Swapping residues in a minibinder against a lipocalin-like protein

The target is a lipocalin-like domain-containing protein from Flavobacteriaceae. The site lies mostly on its β-strands, with neighbouring loops and a little helix, and mixes aromatic, aliphatic and polar side chains.

Target sequence: MKKSILLMKSLMVFSLLFVSCNDDDSDGVTCTDSLTGELTDVEMNFSGTWVLTAVVAEDEIDLTDDGEDNASTDLFVQYDDCEKDIVYGFEDDRAYSFVAGGTSDCDNEQTTIGTWKLNETYGLTVVSSCFSQTSQLEVNDDFTEFTSEGNINYIDVNGETITSKTTFTYTKTAM

The starting binder, 66 residues long: QEKRYKVNVLFFLQRFRDNKEIMKLLRENGGELTAEQFEELMDLLRKDPNFRRRRPFFFYEEPEEQ

Here is the predicted structure of the unmutated complex.
């Protein structure tokens, strides 16, 4: 029975997991287990919904292919609404979600699910589709804003790669 | 000293799940790649139509102490 497919439809907004609802043919690859357990006080404060609100690069970059000299460190305004429509969910039952294009008028909503934990120094660990990753966050004292930082590859219209350290800012929503 | 590139594997799950070569590389090595493996990843990305079209957001950490 393919009942796992039926159960996921109502909980996964717009899910692209239909490619393989049955991953038991993993060919001997050991999957990382989902994260479990009660939330800590820090995790309870962090739980909720977070929306991407800023993208700032160290270098001035022009992502708009309009022939104008629009280079800026503020990249958020340069992305299309669908590209920057990013929402993270961190639920009380450790459910993690990533949704792109779900609140804008977009054709291609993308959803990824998994489980999460956050340690006392704001190391965020996510387990999704047999992968585990820990990322260092900076979280403000009232848990209304967090940032993540990393080197990002941008590809210009000529196919050249531009690398710049970029800070992503997420803001907690009332919802 | 061997330095490793840390890449954001969740980005690839989100955007490149259908690229079996990329996912195999990441499944076999996790998110920490040697320089050779990182170059292989970049080559695979440049060939992927979704990478060219989407102007991707992905993180990596460059090795330190050169």
């Amino acid at each position: 029975m393919k009942k796992s497919i039926l159960l996921m439809k109502s909980l996964m907004v717009f899910s692209l997991l239909f490619v393989s609802c049955n991953d038991d043919d993993s060919d001997g690859v050991t999957c990382t287990d989902s994260l479990t357990g009660e939330l800590t006080d820090v995790e309870m404060n962090f739980s909720g919904t977070w929306v991407l609100t800023a993208v700032v690069a160290e270098d001035e970059i022009d992502l708009t292919d309009d022939g104008e000299d629009n280079a800026s460190t503020d990249l958020f305004v340069q992305y299309d609404d669908c590209e920057k429509d990013i929402v993270y969910g961190f639920e009380d039952d450790r459910a993690y979600s990533f949704v792109a294009g779900g609140t804008s008028d977009c054709d291609n909503e993308q959803t990824t699910i998994g489980t999460w934990k956050l340690n006392e120094t704001y190391g965020l660990t996510v387990v999704s589709s047999c992968f585990s990753q820990t990322s260092q966050l900076e979280v403000n004292d009232d848990f209304t804003e967090f940032t993540s930082e990393g080197n990002i590859n941008y590809i210009d219209v000529n196919g050249e790669t531009i690398t710049s350290k970029t800070t992503f800012t997420y803001t907690k929503t009332a919802m | 000293q061997e330095k490793r590139y840390k890449v954001n594997v969740l980005f690839f799950l989100q955007r490149f799940r259908d690229n079996k070569e990329i996912m195999k590389l990441l499944r076999e090595n996790g998110g920490e790649l040697t320089a050779e493996q990182f170059e292989e990843l970049m080559d695979l990305l440049r060939k992927d139509p979704n990478f060219r079209r989407r102007r991707p957001f992905f993180f990596y950490e460059e090795p330190e102490e050169q």

Every structure and binding outcome here is computed, and none has been measured. At the outset, the binder's first two helices gather around target F131, while a later loop and strand reach from target Y79 to N153. Each mutant is made from the template, meaning the best design so far, and compared with it.

The first mutant combines Q14→A, G31→L and P56→G. Binder Q14, in the first helix, rests on target F98 and T112. Of the two loop residues, G31 has no lasting contact and P56 grazes target I152 and N153. In the calculations, the trio is predicted to strengthen binding, and it becomes the template. The binder shifts: A14 keeps F98 and hydrogen-bonds through its backbone to target Q110 and T112, while L31 covers target F131 and Q133. A closer helix and more buried nonpolar surface could both contribute.

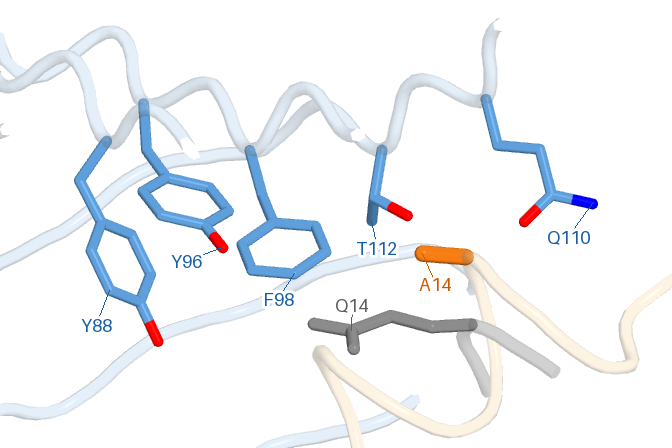
Q14→A beside target F98, Q110 and T112, with the old side chain gray, the new one orange and target residues blue. Only one of the repeated predictions is pictured each time, with dashes for its possible hydrogen bonds; the description keeps to bonds found in a majority of the models.

Next come L13→I, R17→K and Y60→L. Binder L13 lies against target T112 and F131, R17 hydrogen-bonds to the backbone of target T111, and Y60 pairs its strand backbone with target N151. The predicted outcome is a large loss of affinity, so the template stays. No reliable pose emerges to explain it, though β-branched isoleucine generally suits a helix less well than leucine.

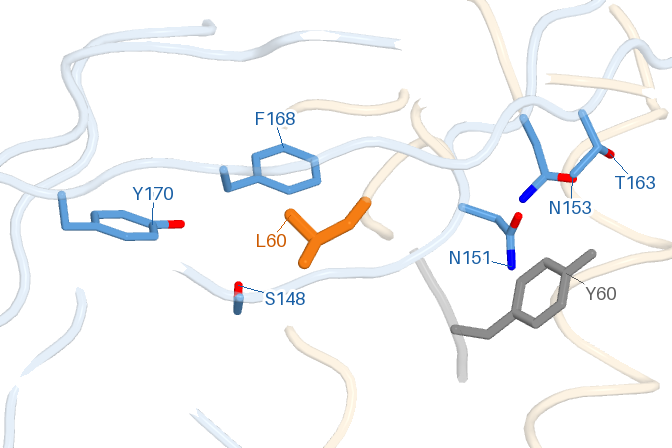
Y60→L laid onto the template's pose, near target N151, N153 and T163.

Another mutant carries V9→Q, R15→K, M23→F and L26→F. The binder's helical V9 and L26 touch target F131, M23 brushes it, and R15 hydrogen-bonds to the backbone of target E83. For this binder, the set is expected to hinder binding, and it is dropped. Its placement is uncertain, so I can only suspect that two extra rings and a polar glutamine fit poorly around F131.

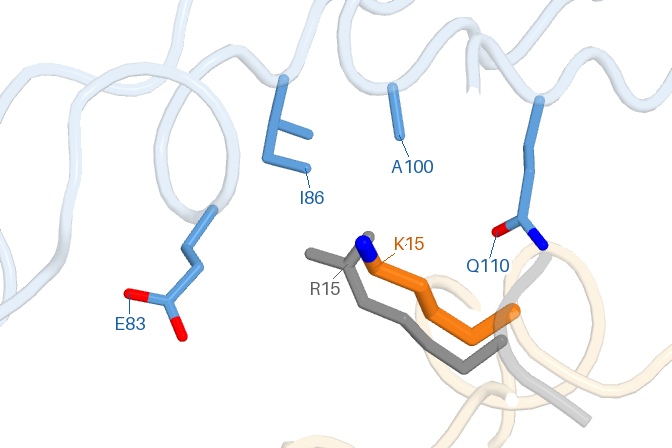
R15→K near target E83, I86 and Q110.

Now take V9→L, F11→P and F57→L. Binder V9 contacts target F131 and Q133, whereas F11 in the first helix and F57 in the loop hold nothing steadily in this template. My read of the prediction is a probable gain in affinity, and all three carry forward. In a shifted pose, P11 sits on target Y88 and F98 with a backbone hydrogen bond to T112. L9 keeps the backbone bond to Q133, and L57 meets target Y79. Proline rings stack well on aromatic faces, which may be part of the benefit.

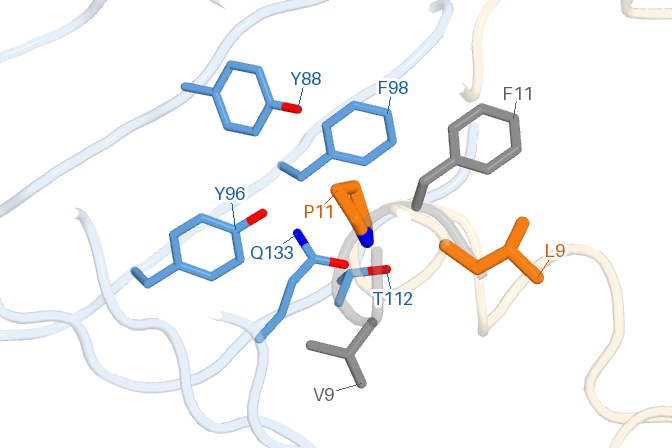
F11→P and V9→L near target Y88, F98, T112 and Q133, with the old binder laid onto the new pose.

The following mutant has P11→F, E32→V, F58→P and E61→D. Binder P11 occupies that aromatic patch, E32 has no regular partner, F58 skims target N151 and I152, and E61 skims target E149. The calculations predict much weaker binding, and the template stands. The binder moves, putting F11 on target I86 and F168, P58 on I152, Y154 and F168, and D61 alongside N151. These new contacts may not repay the loss of proline from the patch.

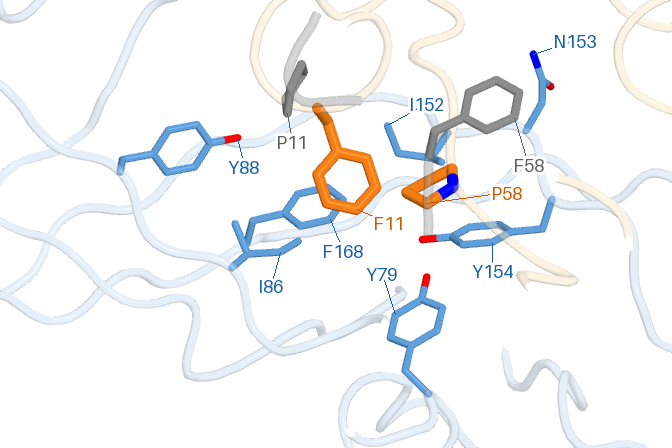
P11→F and F58→P near target I86, Y88, I152 and F168, with the old binder laid onto the new pose.

M23→L comes alone, changing a second-helix methionine that leans on target F131. The predicted outcome is a loss of affinity, so methionine stays. Leucine hardly reaches the ring, and binder L10 loses target S128 and F131, although contacts form elsewhere. Methionine's longer, more flexible chain probably spans the gap better.

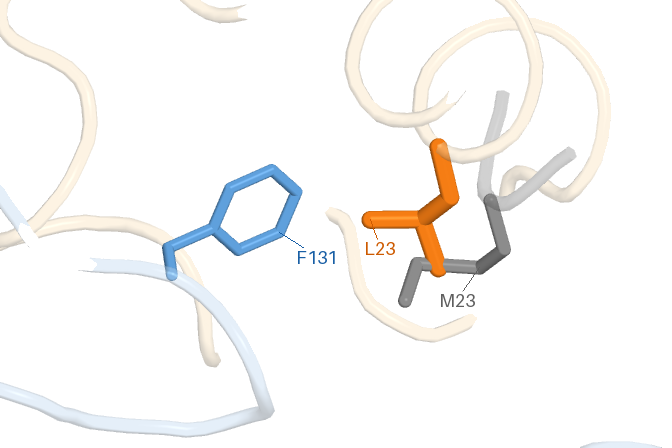
M23→L beside target F131.

Then come K6→N, L13→I and R55→Y. Binder K6, in the first strand, grazes target T134, and L13 touches target F131. In the loop, R55 hydrogen-bonds to the backbone of target L63 and, through its own backbone, to Y79. For this binder, the modelled effect is to hinder binding, and none is kept. N6 gains hydrogen bonds and I13 retains F131, while Y55 lies on target Y79 and E83 without either of arginine's bonds. Losing those ties may outweigh the gains.

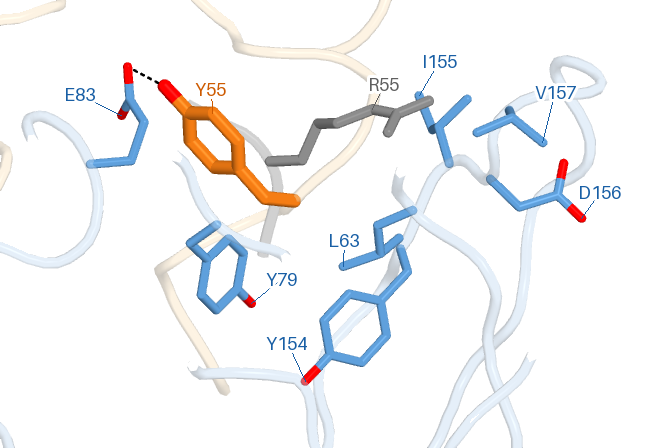
R55→Y among target L63, Y79 and E83.

N8→Q, L9→N and R55→E are tried together. Binder N8 and the backbone of L9 both hydrogen-bond to target Q133, and R55 links target L63 and Y79. I read the prediction as a probable large loss in affinity, leaving the template unchanged. There is no dependable pose to inspect, but glutamate could be repelled by target D80 and E83.

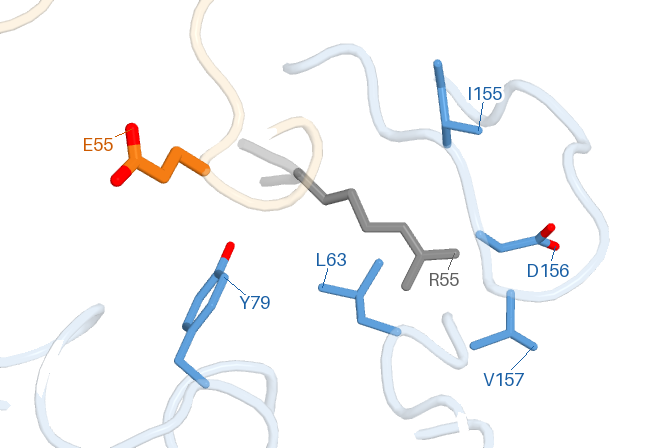
R55→E near target L63, Y79 and D156.

The next set is L9→Y, R27→M and Y60→E. Binder L9 has its backbone bond to target Q133, R27 in the second helix rests on target F131, and Y60 pairs with target N151. Computationally, binding is predicted to weaken sharply, and the set is discarded. The binder cannot be placed with confidence, so the contacts offer no explanation.

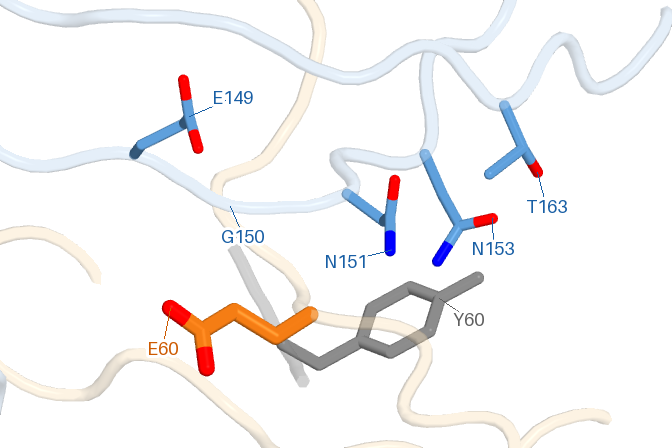
Y60→E near target E149, G150 and N151.

Consider L26→Y, G56→K and F59→Y. Binder L26 touches target F131, G56 lightly brushes target Y79 and its surroundings, and F59 covers target E149, G150, I152 and F168. The predicted outcome is essentially unchanged affinity, and the template is retained. Y26 adds a hydrogen bond to the backbone of target S132, Y59 adds one to target S148, and K56 forms a salt bridge with target E83. These bonds may merely repay the cost of shedding water, and binder L10 also loses some packing.

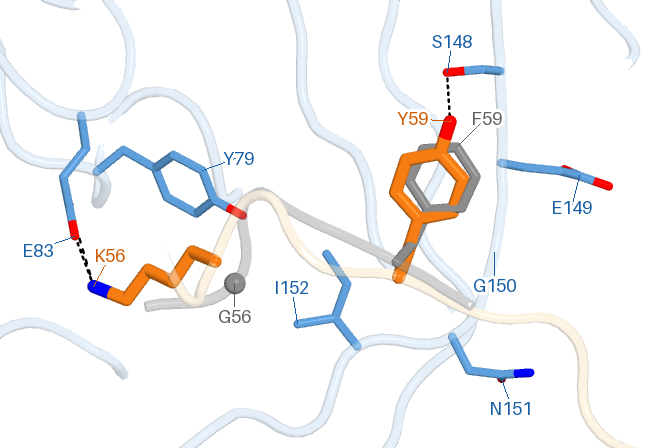
F59→Y and G56→K near target Y79, E83, S148 and I152.

Another mutant joins K6→H, N8→Q, R15→Y and R55→V. Binder K6 skims target T134, while N8, R15 and R55 hydrogen-bond to target Q133, Q110 and L63, respectively. For this binder, the combination is predicted to hinder binding, and it is set aside. The pose changes, with H6 and V55 holding nothing steadily, Q8 only grazing Q133, and Y15 touching Q110 without a hydrogen bond. The missing polar links are a plausible cause.

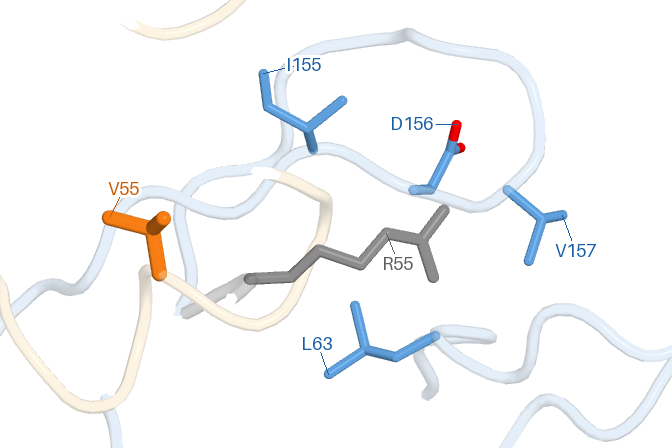
R55→V near target L63, I155 and D156.

P11→Q is a single swap of the proline on target Y88 and F98, whose backbone bonds to T112. My read is that predicted affinity probably falls, so proline stays. Glutamine hydrogen-bonds to Y88 and still touches F98, but the binder shifts and this residue's bond to T112 is gone. The patch seems to prefer a compact ring to a flexible amide.

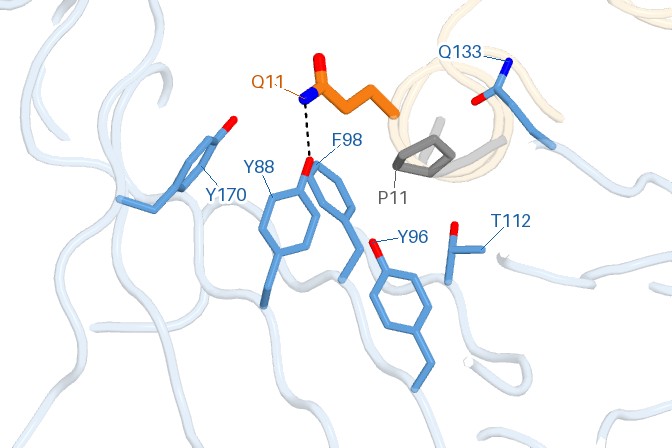
P11→Q beside target Y88, F98 and T112.

L10→P changes the neighbouring helix residue, which spans target V126, S128, F131, S132 and Q133. In the calculations, it is predicted to strengthen binding, giving a new template. The binder resettles so that P10 lies on target Y88, Y96 and F98 and makes a backbone bond to T112. Binder P11 gives up Y88, while L9 picks up target F131. The gain belongs to this one swap, probably because proline fits the three rings and is well tolerated near the start of a helix.

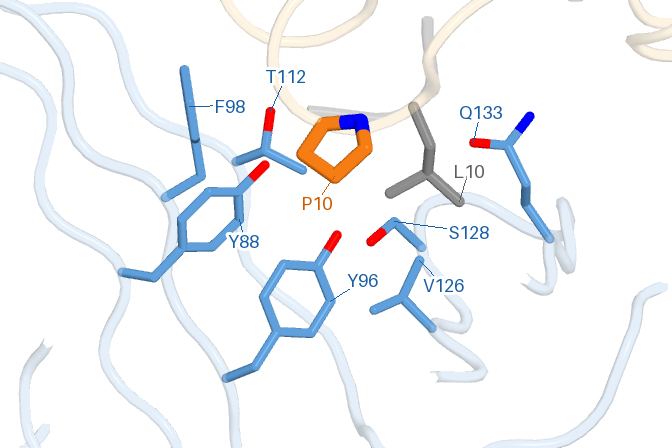
L10→P among target Y88, Y96, F98, T112 and Q133.

Next are R17→Q, A35→P and E61→Q. Binder R17 hydrogen-bonds to the backbone of target T111, A35 in the third helix has no lasting contact, and E61 rests on target G150. The predicted outcome is a steep loss of affinity, and the template holds. Q17 preserves the bond, P35 remains unengaged and Q61 just brushes target N151. These modest changes explain little, though proline may disturb the third helix.

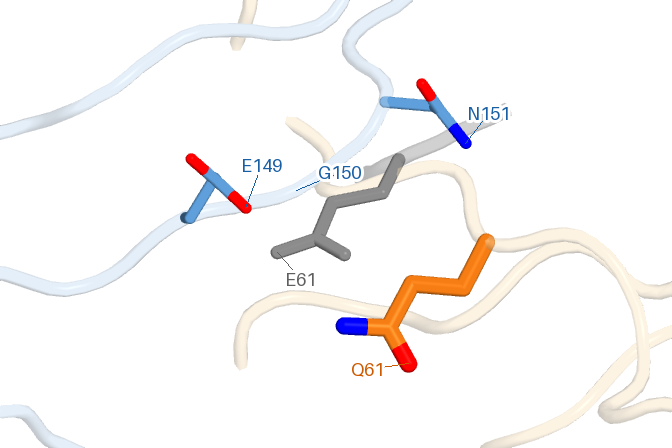
E61→Q near target E149, G150 and N151, with the old binder laid onto the new pose.

R17→Q and E61→Q return, now with F58→P and P63→I. Binder R17 and E61 start as before, F58 lies on target I86 and F168, and P63 grazes target N151. For this binder, the four are expected to help binding, and they enter the template. Q17 keeps its bond, P58 sits on target I152 and F168, and Q61 and I63 make little or no contact. Nearby, binder R55 gains a salt bridge to target D80 and L57 reaches target I86, suggesting a better-seated loop. The contrast with the preceding mutant lies in keeping A35, adding P58 and I63, or some mixture.

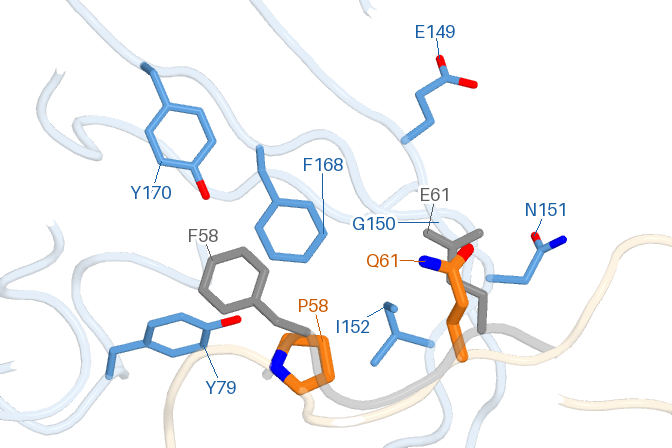
F58→P and E61→Q near target G150, N151, I152 and F168.

Now come P11→F, A14→D, R54→P and L57→R. Binder P11 and A14 both touch target F98, R54 skims target E83, and L57 nestles among target L52, I86, F98 and F168. I read the prediction as a probable heavy loss in affinity, so nothing carries forward. F11 and D14 still reach F98 and P54 still skims E83, but R57 makes only glancing contacts, and positions 10 and 14 lose their backbone bonds to target T112. Putting charges against nonpolar surface is a likely cost.

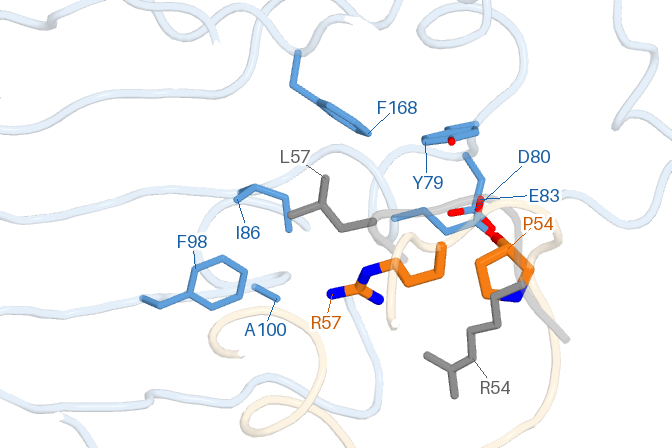
L57→R and R54→P near target E83, I86, F98 and F168.

A further mutant combines R4→E, A35→P, R54→P and L57→P. Binder R4 and A35 have no steady partners, R54 brushes target E83, and L57 fills its hydrophobic niche. The calculations predict far weaker binding, and the template remains. No trustworthy pose results; losing the leucine or straining the fold with three new prolines could be responsible.

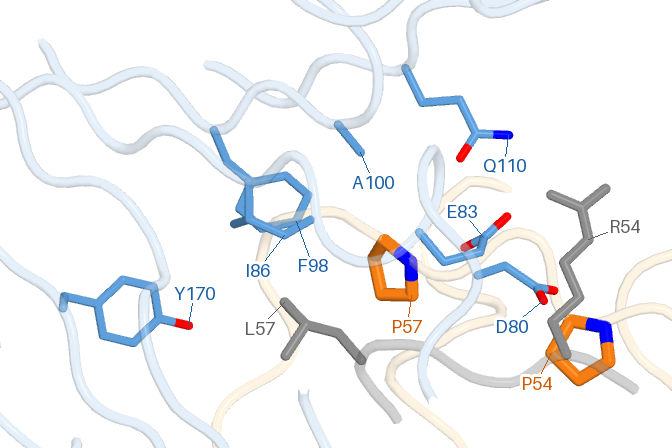
L57→P and R54→P laid onto the template's pose, near target E83, I86 and F98.

The best design overall carries V9→L, L10→P, F11→P, Q14→A, R17→Q, G31→L, P56→G, F57→L, F58→P, E61→Q and P63→I. It is predicted to bind far better than the start, with a confidently modelled interface.

Its sequence: QEKRYKVNLPPFLARFQDNKEIMKLLRENGLELTAEQFEELMDLLRKDPNFRRRRGLPFYQEIEEQ

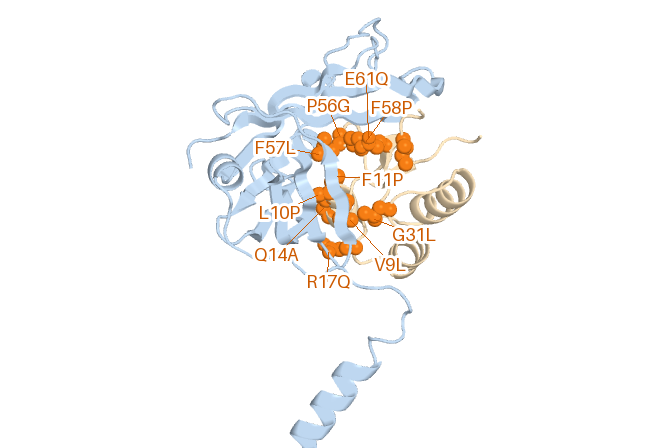
The whole final complex, with the target pale blue, the binder pale orange and side chains that differ from the start as orange spheres.

The predictions favor compact, nonpolar residues against target Y88, Y96 and F98: prolines at binder positions 10 and 11, each supported by a single swap, and alanine at 14. Around target F131 they favor the aliphatic surfaces of binder L9, L26, R27 and L31, with methionine over leucine at 23. Backbone hydrogen bonds to target T112, Q133 and N151 appear to hold the chain in register.

In the binder's later loop, where the evidence comes from combined swaps, they favor leucine at 57 and proline at 58 against the hydrophobic surface around target F168, and arginine at 55 beside target D80. Binder R15 and E64 add salt bridges to target E83 and K165. The predictions argue against charges at 14 and 57, replacing R55, placing proline at 35 in the third helix, and assuming that extra hydrogen bonds will by themselves improve affinity.